Designing a minibinder against a Nocardia DUF6221 protein

The target is a DUF6221 family protein from Nocardia, or possibly one domain of it. Its site is a largely helical surface, with a hydrophobic stretch bordered by arginines and a polar loop. The binder is a helical miniprotein of 65 residues. Every structure described here, and every gain, loss or tie in binding, comes from computation rather than measurement.

Target sequence: MTIEEFIEARIAEDEDIAAGAEQGPRRDWAEDYGREFLVVSRVEAGIPVCDVRSTAESQHIARHDPARELRSAAAWRRVMEFGAALISASQQIEFEDTVLLPIAAIWFGHPDYDRSWAADGGGSAI

Starting binder sequence: EAEEFLEYMKEFLREYGSDSLEDFEDFLEERGKYEDWRYFFNDDPRIAYVFFRFLYALAYKEINS

Modelled complex:
């Protein structure tokens, strides 16, 4: 499996998860202004999504609602498409070193992750 | 388009010689391109930072080659 194939598969998996949640009744997340530590859905006037133990947790979870994750996956795809269009070998090497190797590491725990990608050959001039 | 940002990165390096993402974003704002940059990454700082580092490395090599 190439590193590009691995990353694209992981993006598709994240999309599938986010799309499932986006089709659900408790999509569109926000922090509840009146109740700290509560993430709510704006679709049905504050129906609870989850309770947490800190404002940092509720803020983080609310920020990463399904629609936001779908948009981020699309953004990663735009970056991947730019890399796929590179025709210069030196540009392709730089893209692998600075983009592909680091973002594959997001999923370093995945069983298909190749441990040779972690032997940081991408630490060139940046 | 993303190729446009590479040309802006080259201009930024020539004029300022900075390696700061914040400085590059300010540079883009001066040229009315900050919203295009944010839109490209869905205002996701992880994606913006990764692509910034790529553009920086590529532009640096092209200027100094």
């Amino acid at each position: 499996m190439t590193i590009e194939e691995f990353i694209e598969a992981r993006i598709a998996e994240d999309e599938d998860i986010a799309a499932g949640a986006e089709q659900g009744p408790r999509r569109d997340w926000a922090e509840d202004y009146g109740r700290e530590f509560l993430v709510v859905s704006r679709v049905e006037a504050g129906i609870p999504v989850c309770d947490v133990r800190s404002t940092a947790e509720s803020q983080h979870i609310a920020r990463h609602d399904p629609a936001r994750e779908l948009r981020s996956a699309a953004a990663w795809r735009r970056v991947m498409e730019f890399g796929a269009a590179l025709i210069s070998a030196s540009q392709q090497i730089e893209f692998e070193d600075t983009v592909l190797l680091p973002i594959a590491a997001i999923w370093f725990g995945h069983p298909d992750y190749d441990r040779s990608w972690a032997a940081d050959g991408g630490g060139s001039a940046i | 388009e993303a190729e446009e940002f590479l040309e802006y990165m080259k201009e930024f390096l020539r004029e300022y010689g900075s390696d700061s993402l914040e400085d590059f974003e300010d540079f883009l704002e001066e040229r009315g391109k900050y919203e295009d940059w944010r839109y490209f990454f869905n205002d996701d700082p992880r994606i913006a930072y990764v692509f910034f580092r790529f553009l920086y490395a590529l532009a640096y090599k092209e200027i100094n080659s």

In the starting model, the binder's fourth helix lies against target residues including W76, V79, F82 and V99, while the loop before it reaches R71 and S72. Each variant is compared with the reference, the best design so far. Substitutions are always in the binder.

Binder V50, in the fourth helix, rests against target V99 and I103. Does predicted binding rise with V to F at position 50? No, it falls. The variant cannot be placed reliably on the target, perhaps because the ring needs more room than valine's niche offers.

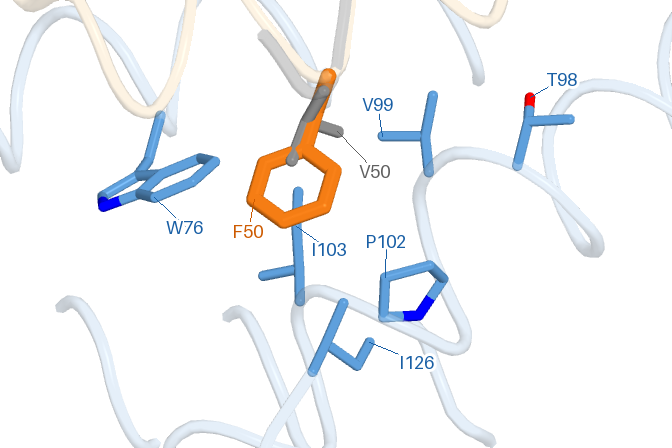
V to F at position 50 near target W76, V99 and I103, with the old side chain gray, the new one orange and target residues blue. Only one of the repeated predictions is pictured each time, with dashes for its possible hydrogen bonds; the text follows the consensus of the predictions, so the two can differ.

One variant combines E to D at position 3, D to Y at position 43 and I to L at position 47. Binder E3 and D43 only graze target F82 and R68 respectively, while I47 sits against A75 and W76. Is this variant predicted to bind more strongly? No, it appears to bind more weakly. Its placement is uncertain, and no single substitution can be blamed.

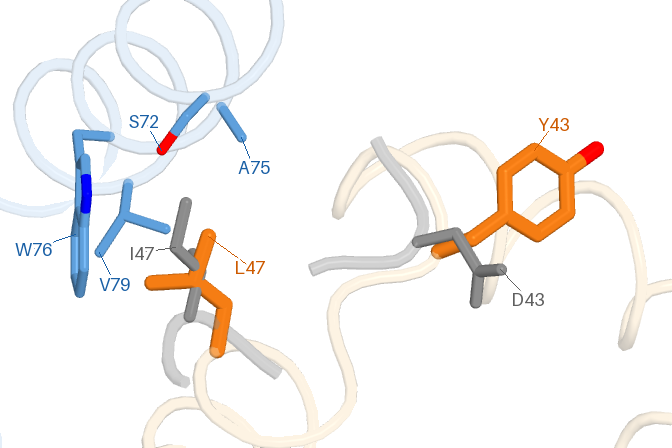
I to L at position 47 and D to Y at position 43, with target S72, A75, W76 and V79.

Now take I to F at position 47 alone, at that same contact with target A75 and W76. Is predicted binding weaker or stronger? Weaker. No dependable arrangement emerges. An aromatic ring might seem a natural partner for tryptophan, but this spot probably suits isoleucine's compact, branched shape.

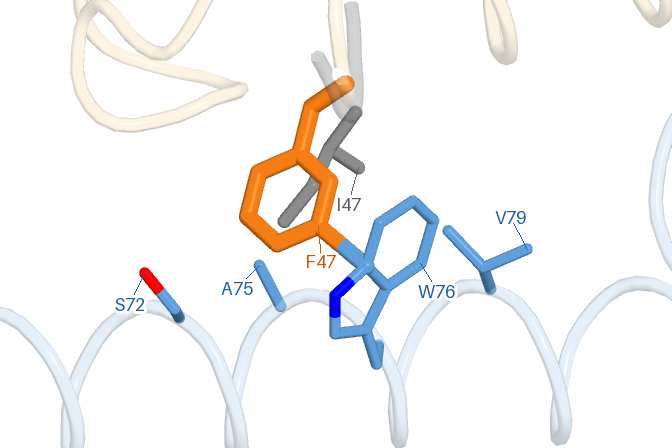
I to F at position 47, with target S72, A75, W76 and V79.

Farther along the helix, binder L58 touches target Q91. Does L to I at position 58 compromise predicted recognition? No, recognition improves. I58 keeps Q91 and also reaches E94. Moving the branch closer to the backbone may fit the side chain better against the carbon portions of these polar residues. This variant becomes the reference.

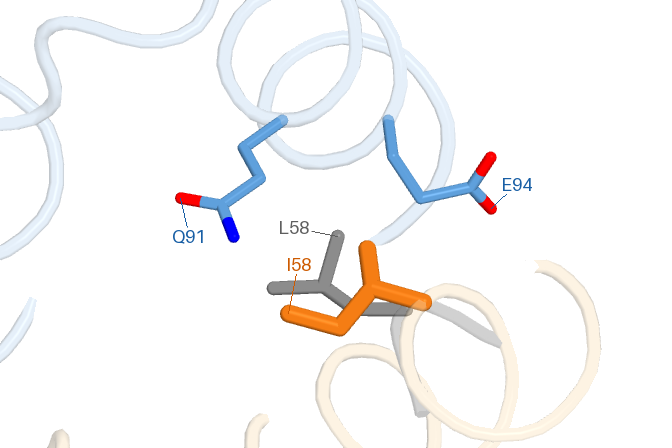
L to I at position 58, with target Q91 and E94.

In this reference, binder V50 touches target W76, V99 and I103. Does V to T at position 50 favour predicted binding or disfavour it? Neither, it seems. T50 keeps W76 and V99 but loses I103. Threonine has nearly valine's shape, which suggests that fit matters more here than a wholly nonpolar surface. The reference keeps valine.

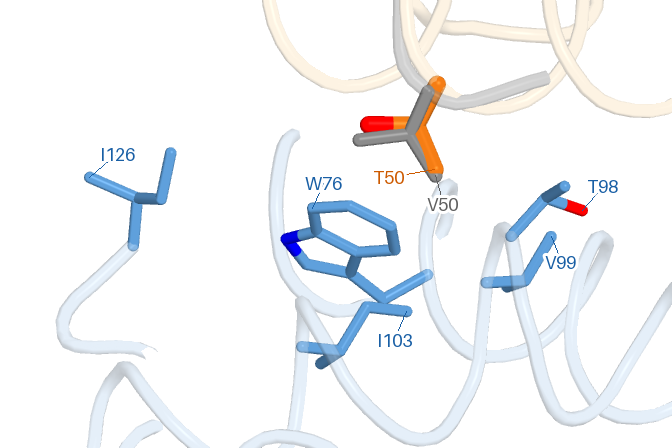
V to T at position 50, with target W76, V99 and I103.

Binder F54 lies among target F82, E94, F95 and V99. What is the expected outcome of F to I at position 54? Probably greatly diminished binding. The model finds no convincing placement. Isoleucine is hydrophobic too, but its branch beside the backbone may be the wrong shape for this patch.

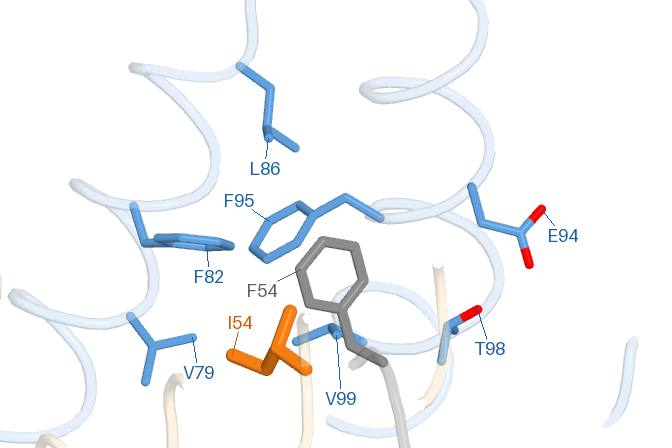
F to I at position 54, with target F82, E94, F95 and V99.

In the binder's loop, N42 leans on target R71 and hydrogen-bonds to its backbone. Does predicted binding rise with N to D at position 42? No, it falls. D42 stays against R71 and forms a salt bridge with it, but the backbone bond disappears. Aspartate lacks asparagine's hydrogen-bond donor, and an exposed charge pair may be poor compensation.

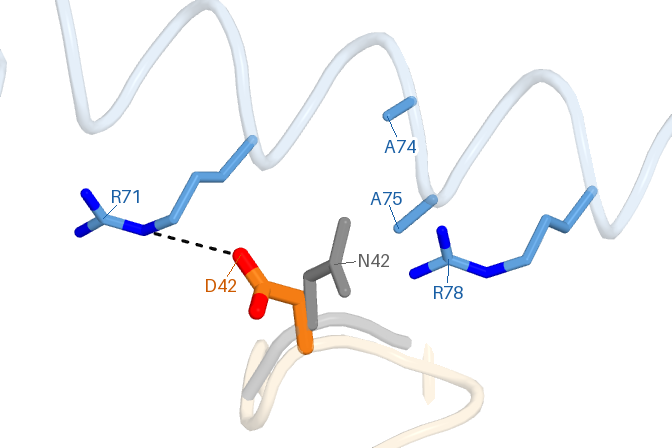
N to D at position 42, with target R71, A75 and R78.

Binder K61 forms a salt bridge with target E94. Is the variant with K to I at position 61 predicted to bind more strongly? No, it appears to bind more weakly. I61 finds no lasting partner. Elsewhere, binder I47 loses target S72, and N42 moves its hydrogen bond from the backbone of R71 to the side chain. This polar edge probably needs lysine's reach and charged tip.

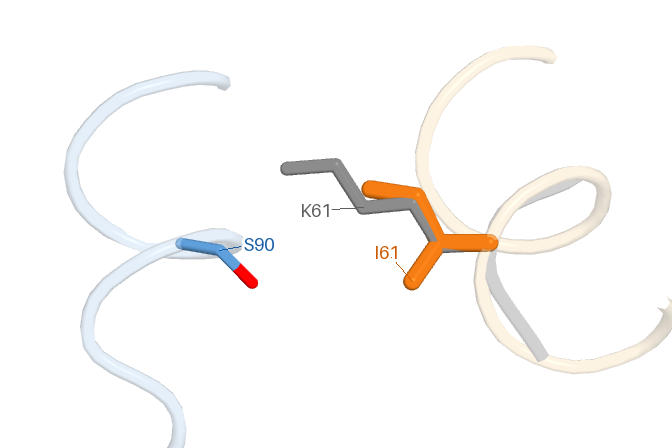
K to I at position 61 near target S90, with the old binder laid onto the new pose.

Consider F to L at position 54, again replacing the ring that meets target F82, E94, F95 and V99. Is predicted binding weaker or stronger? Stronger. The binder shifts, and L54 gives up E94, keeps the other partners and adds V79, G83 and I87. Binder E3 and L6 now rest on target F82, and the backbone of N42 bonds to R68, although hydrogen bonds from Y39, N42 and D44 to target R78, R71 and S72 are lost.

Leucine, branching farther out than isoleucine and less bulky than phenylalanine, seems to settle better between the target's helices. This variant becomes the reference, carrying L54 and I58.

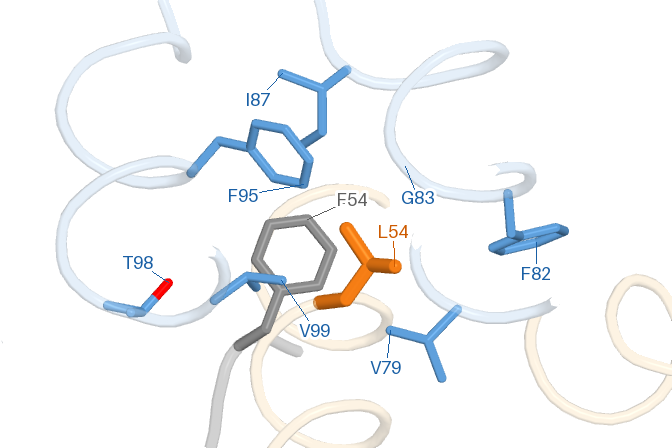
F to L at position 54, with target V79, F82, G83, I87, F95 and V99.

Binder A59 makes no sustained contact with the target. Does A to G at position 59 compromise predicted recognition? No, recognition is essentially unaffected. G59 makes no contact either, and any cost of putting glycine in a helix does not show. Alanine stays.

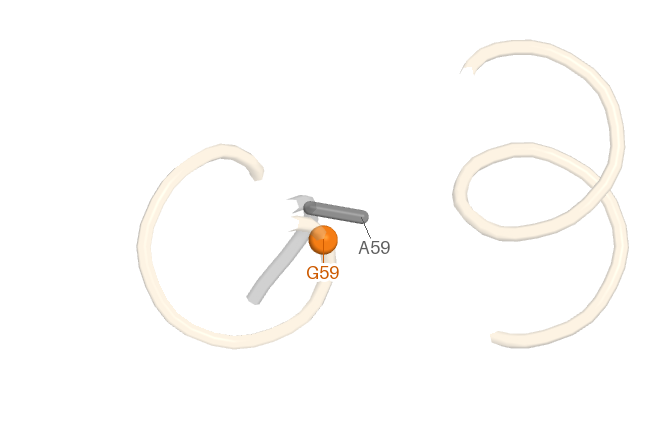
A to G at position 59, with no target residue close enough to be drawn.

Binder R53 lies against target T98. Does R to L at position 53 favour predicted binding or disfavour it? It strongly disfavours it, and the binder's placement becomes unreliable. That modest contact hardly explains so large an effect, though arginine's length and charge may suit the border between interface and solvent.

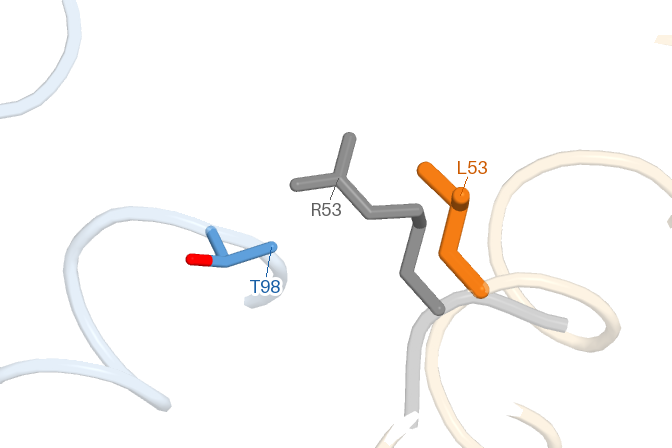
R to L at position 53, with target T98.

Binder F51 covers target V79 and F82. What is the expected outcome of F to Q at position 51? Probably much poorer binding, with no trustworthy model of the complex. A polar amide is likely a poor replacement for a broad nonpolar ring in the middle of a hydrophobic surface.

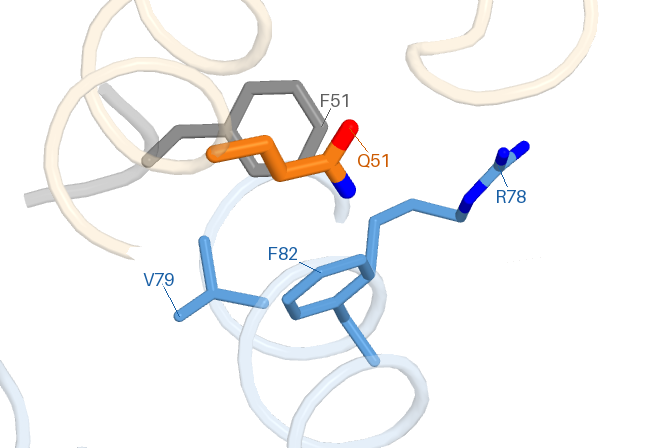
F to Q at position 51, with target R78, V79 and F82.

Another variant joins D to T at position 44, R to I at position 46 and I to K at position 47. Binder D44 brushes target S72, R46 touches W76 and I126, and I47 touches S72, A75 and W76. Does predicted binding rise? No, it falls sharply, and no clear arrangement remains. Burying lysine's charge is a plausible cause, but the three effects cannot be separated.

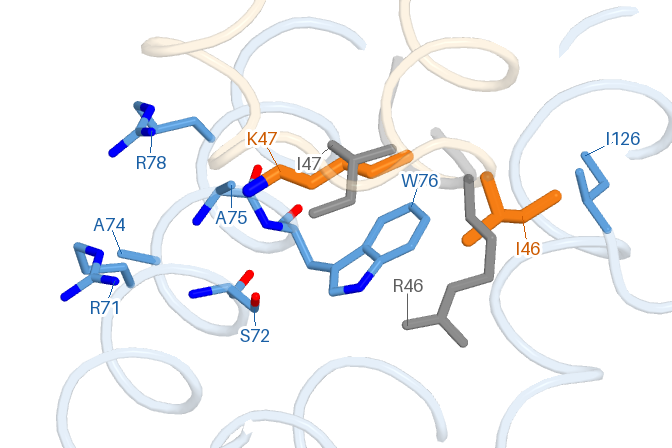
I to K at position 47 and R to I at position 46 near target S72, A75, W76 and I126, with the variant laid onto the earlier design's pose.

In the binder's first helix, L6 rests on target F82. Is the variant with L to M at position 6 predicted to bind more strongly? No, it appears to bind more weakly. M6 only skims F82, while binder E3, N42 and R46 lose their contacts with target F82, R68 and W76 respectively. Flexible methionine may brace this helix against the ring less well than leucine does.

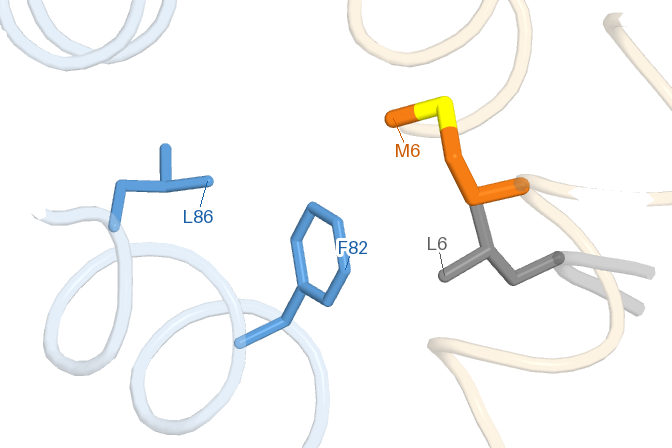
L to M at position 6, with target F82 and L86.

Take E to Y at position 3, F to H at position 41 and R to T at position 53 together. Binder E3 touches target F82, F41 grazes A75, and R53 meets T98. Is predicted binding weaker or stronger? Much weaker, and the placement is uncertain. Losing R53 also went badly on its own, which makes it a suspect, but this variant does not isolate it.

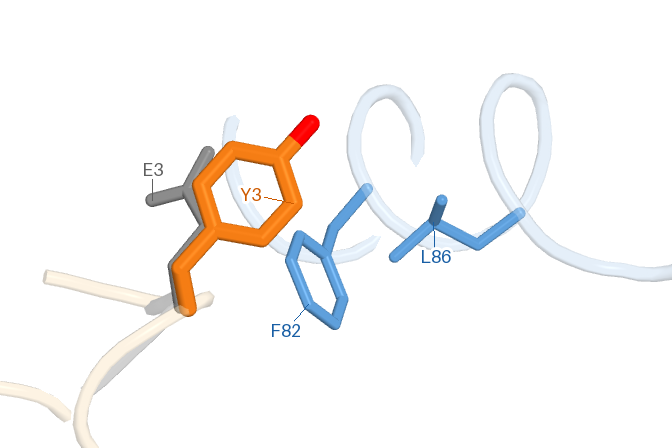
E to Y at position 3 near target F82 and L86, with the variant laid onto the earlier design's pose.

Does L to I at position 6, the binder leucine resting on target F82, compromise predicted recognition? Yes, severely. The variant has no well-defined position on the target. Since methionine also falls short, this position seems to need leucine's particular shape, and hydrophobicity alone is not enough.

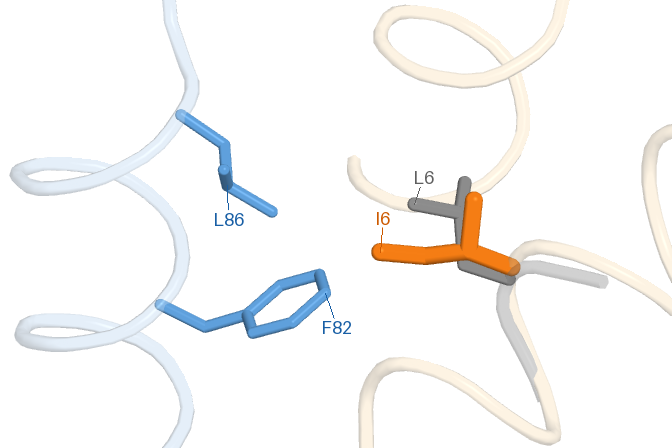
L to I at position 6 near target F82 and L86, with the variant laid onto the earlier design's pose.

Binder R46 lies along target W76 and I126. Does R to S at position 46 favour predicted binding or disfavour it? It disfavours it. S46 no longer holds the target, binder E3 and L6 leave F82, and N42 loses its bond to R68. New contacts from binder Y39, N42 and L54 to target R78, S72 and E94 do not make up the difference. Arginine's long side chain probably helps steady the binder against the tryptophan.

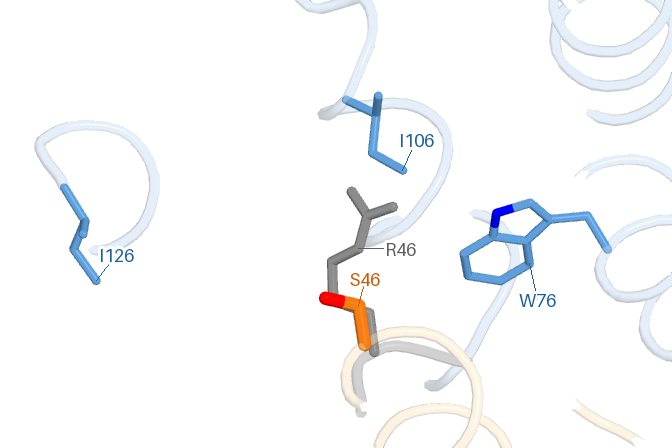
R to S at position 46, with target W76, I106 and I126.

Now combine E to L at position 3, D to R at position 26 and F to T at position 41. Binder E3 touches target F82, D26 has no regular partner on the target, and F41 grazes A75. What is the expected outcome? Probably greatly improved binding. L3 rests on F82, while neither R26 nor T41 keeps up a target contact. Leucine should suit an aromatic ring better than glutamate does, but the other substitutions could act through the binder's fold or charge, so the credit stays shared. All three enter the reference.

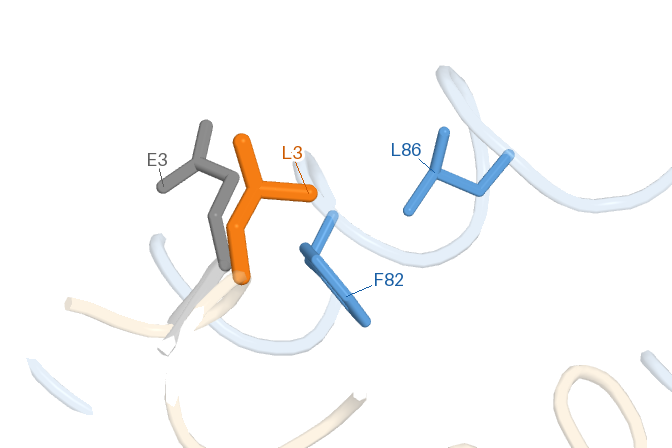
E to L at position 3, with target F82 and L86.

Binder V50 still sits among target W76, V99 and I103. Does predicted binding rise with V to L at position 50? No, it falls steeply, leaving no reliable placement. With phenylalanine also unfavourable and threonine tolerated, the niche seems to call for a small side chain branched next to the backbone.

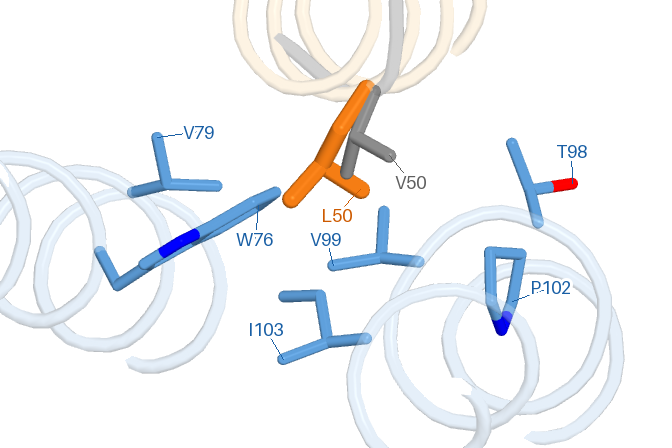
V to L at position 50 near target W76, V99 and I103, with the variant laid onto the earlier design's pose.

The best design overall therefore carries L3, R26, T41, L54 and I58. It is predicted to bind far better than the starting design, and its interface is modelled with confidence.

Final binder sequence: EALEFLEYMKEFLREYGSDSLEDFERFLEERGKYEDWRYFTNDDPRIAYVFFRLLYAIAYKEINS

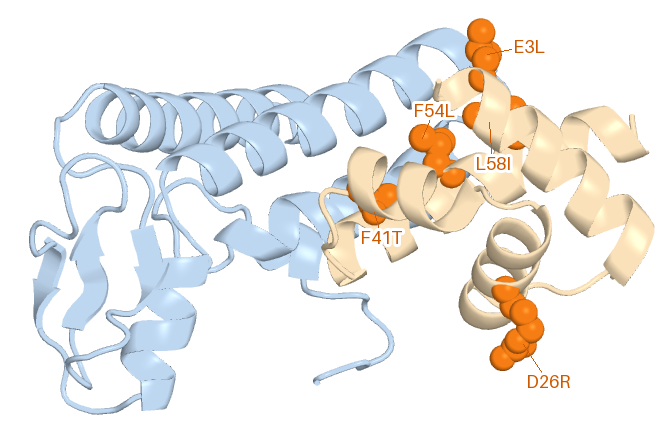
The whole final complex, with the target pale blue, the binder pale orange and the side chains that differ from the start as orange spheres.

The predictions favour a closely fitted hydrophobic centre around target F82, which meets binder A2, L3, L6, F51, L54, L55 and I58. They prefer leucine at positions 6 and 54, the nonpolar ring at 51 and isoleucine at 58, while leucine at 3 is supported only as part of a combination. Beside target W76, they favour isoleucine at 47 and valine, or the similarly shaped threonine, at 50.

At the rim, the predictions favour keeping polar side chains: binder N42 for hydrogen bonds to target R68, R71 and S72, R46 against W76, R53 against T98, and K61 reaching S88 and S90 in the final model. The backbone of binder F40 adds a bond to target R78. The changes to avoid are extra bulk at 47 or 50, a polar group at 51, aspartate at 42, and shortening the long basic residues at the rim. Leucine and isoleucine are not interchangeable here: on this target, where a side chain branches appears to matter as much as how hydrophobic it is.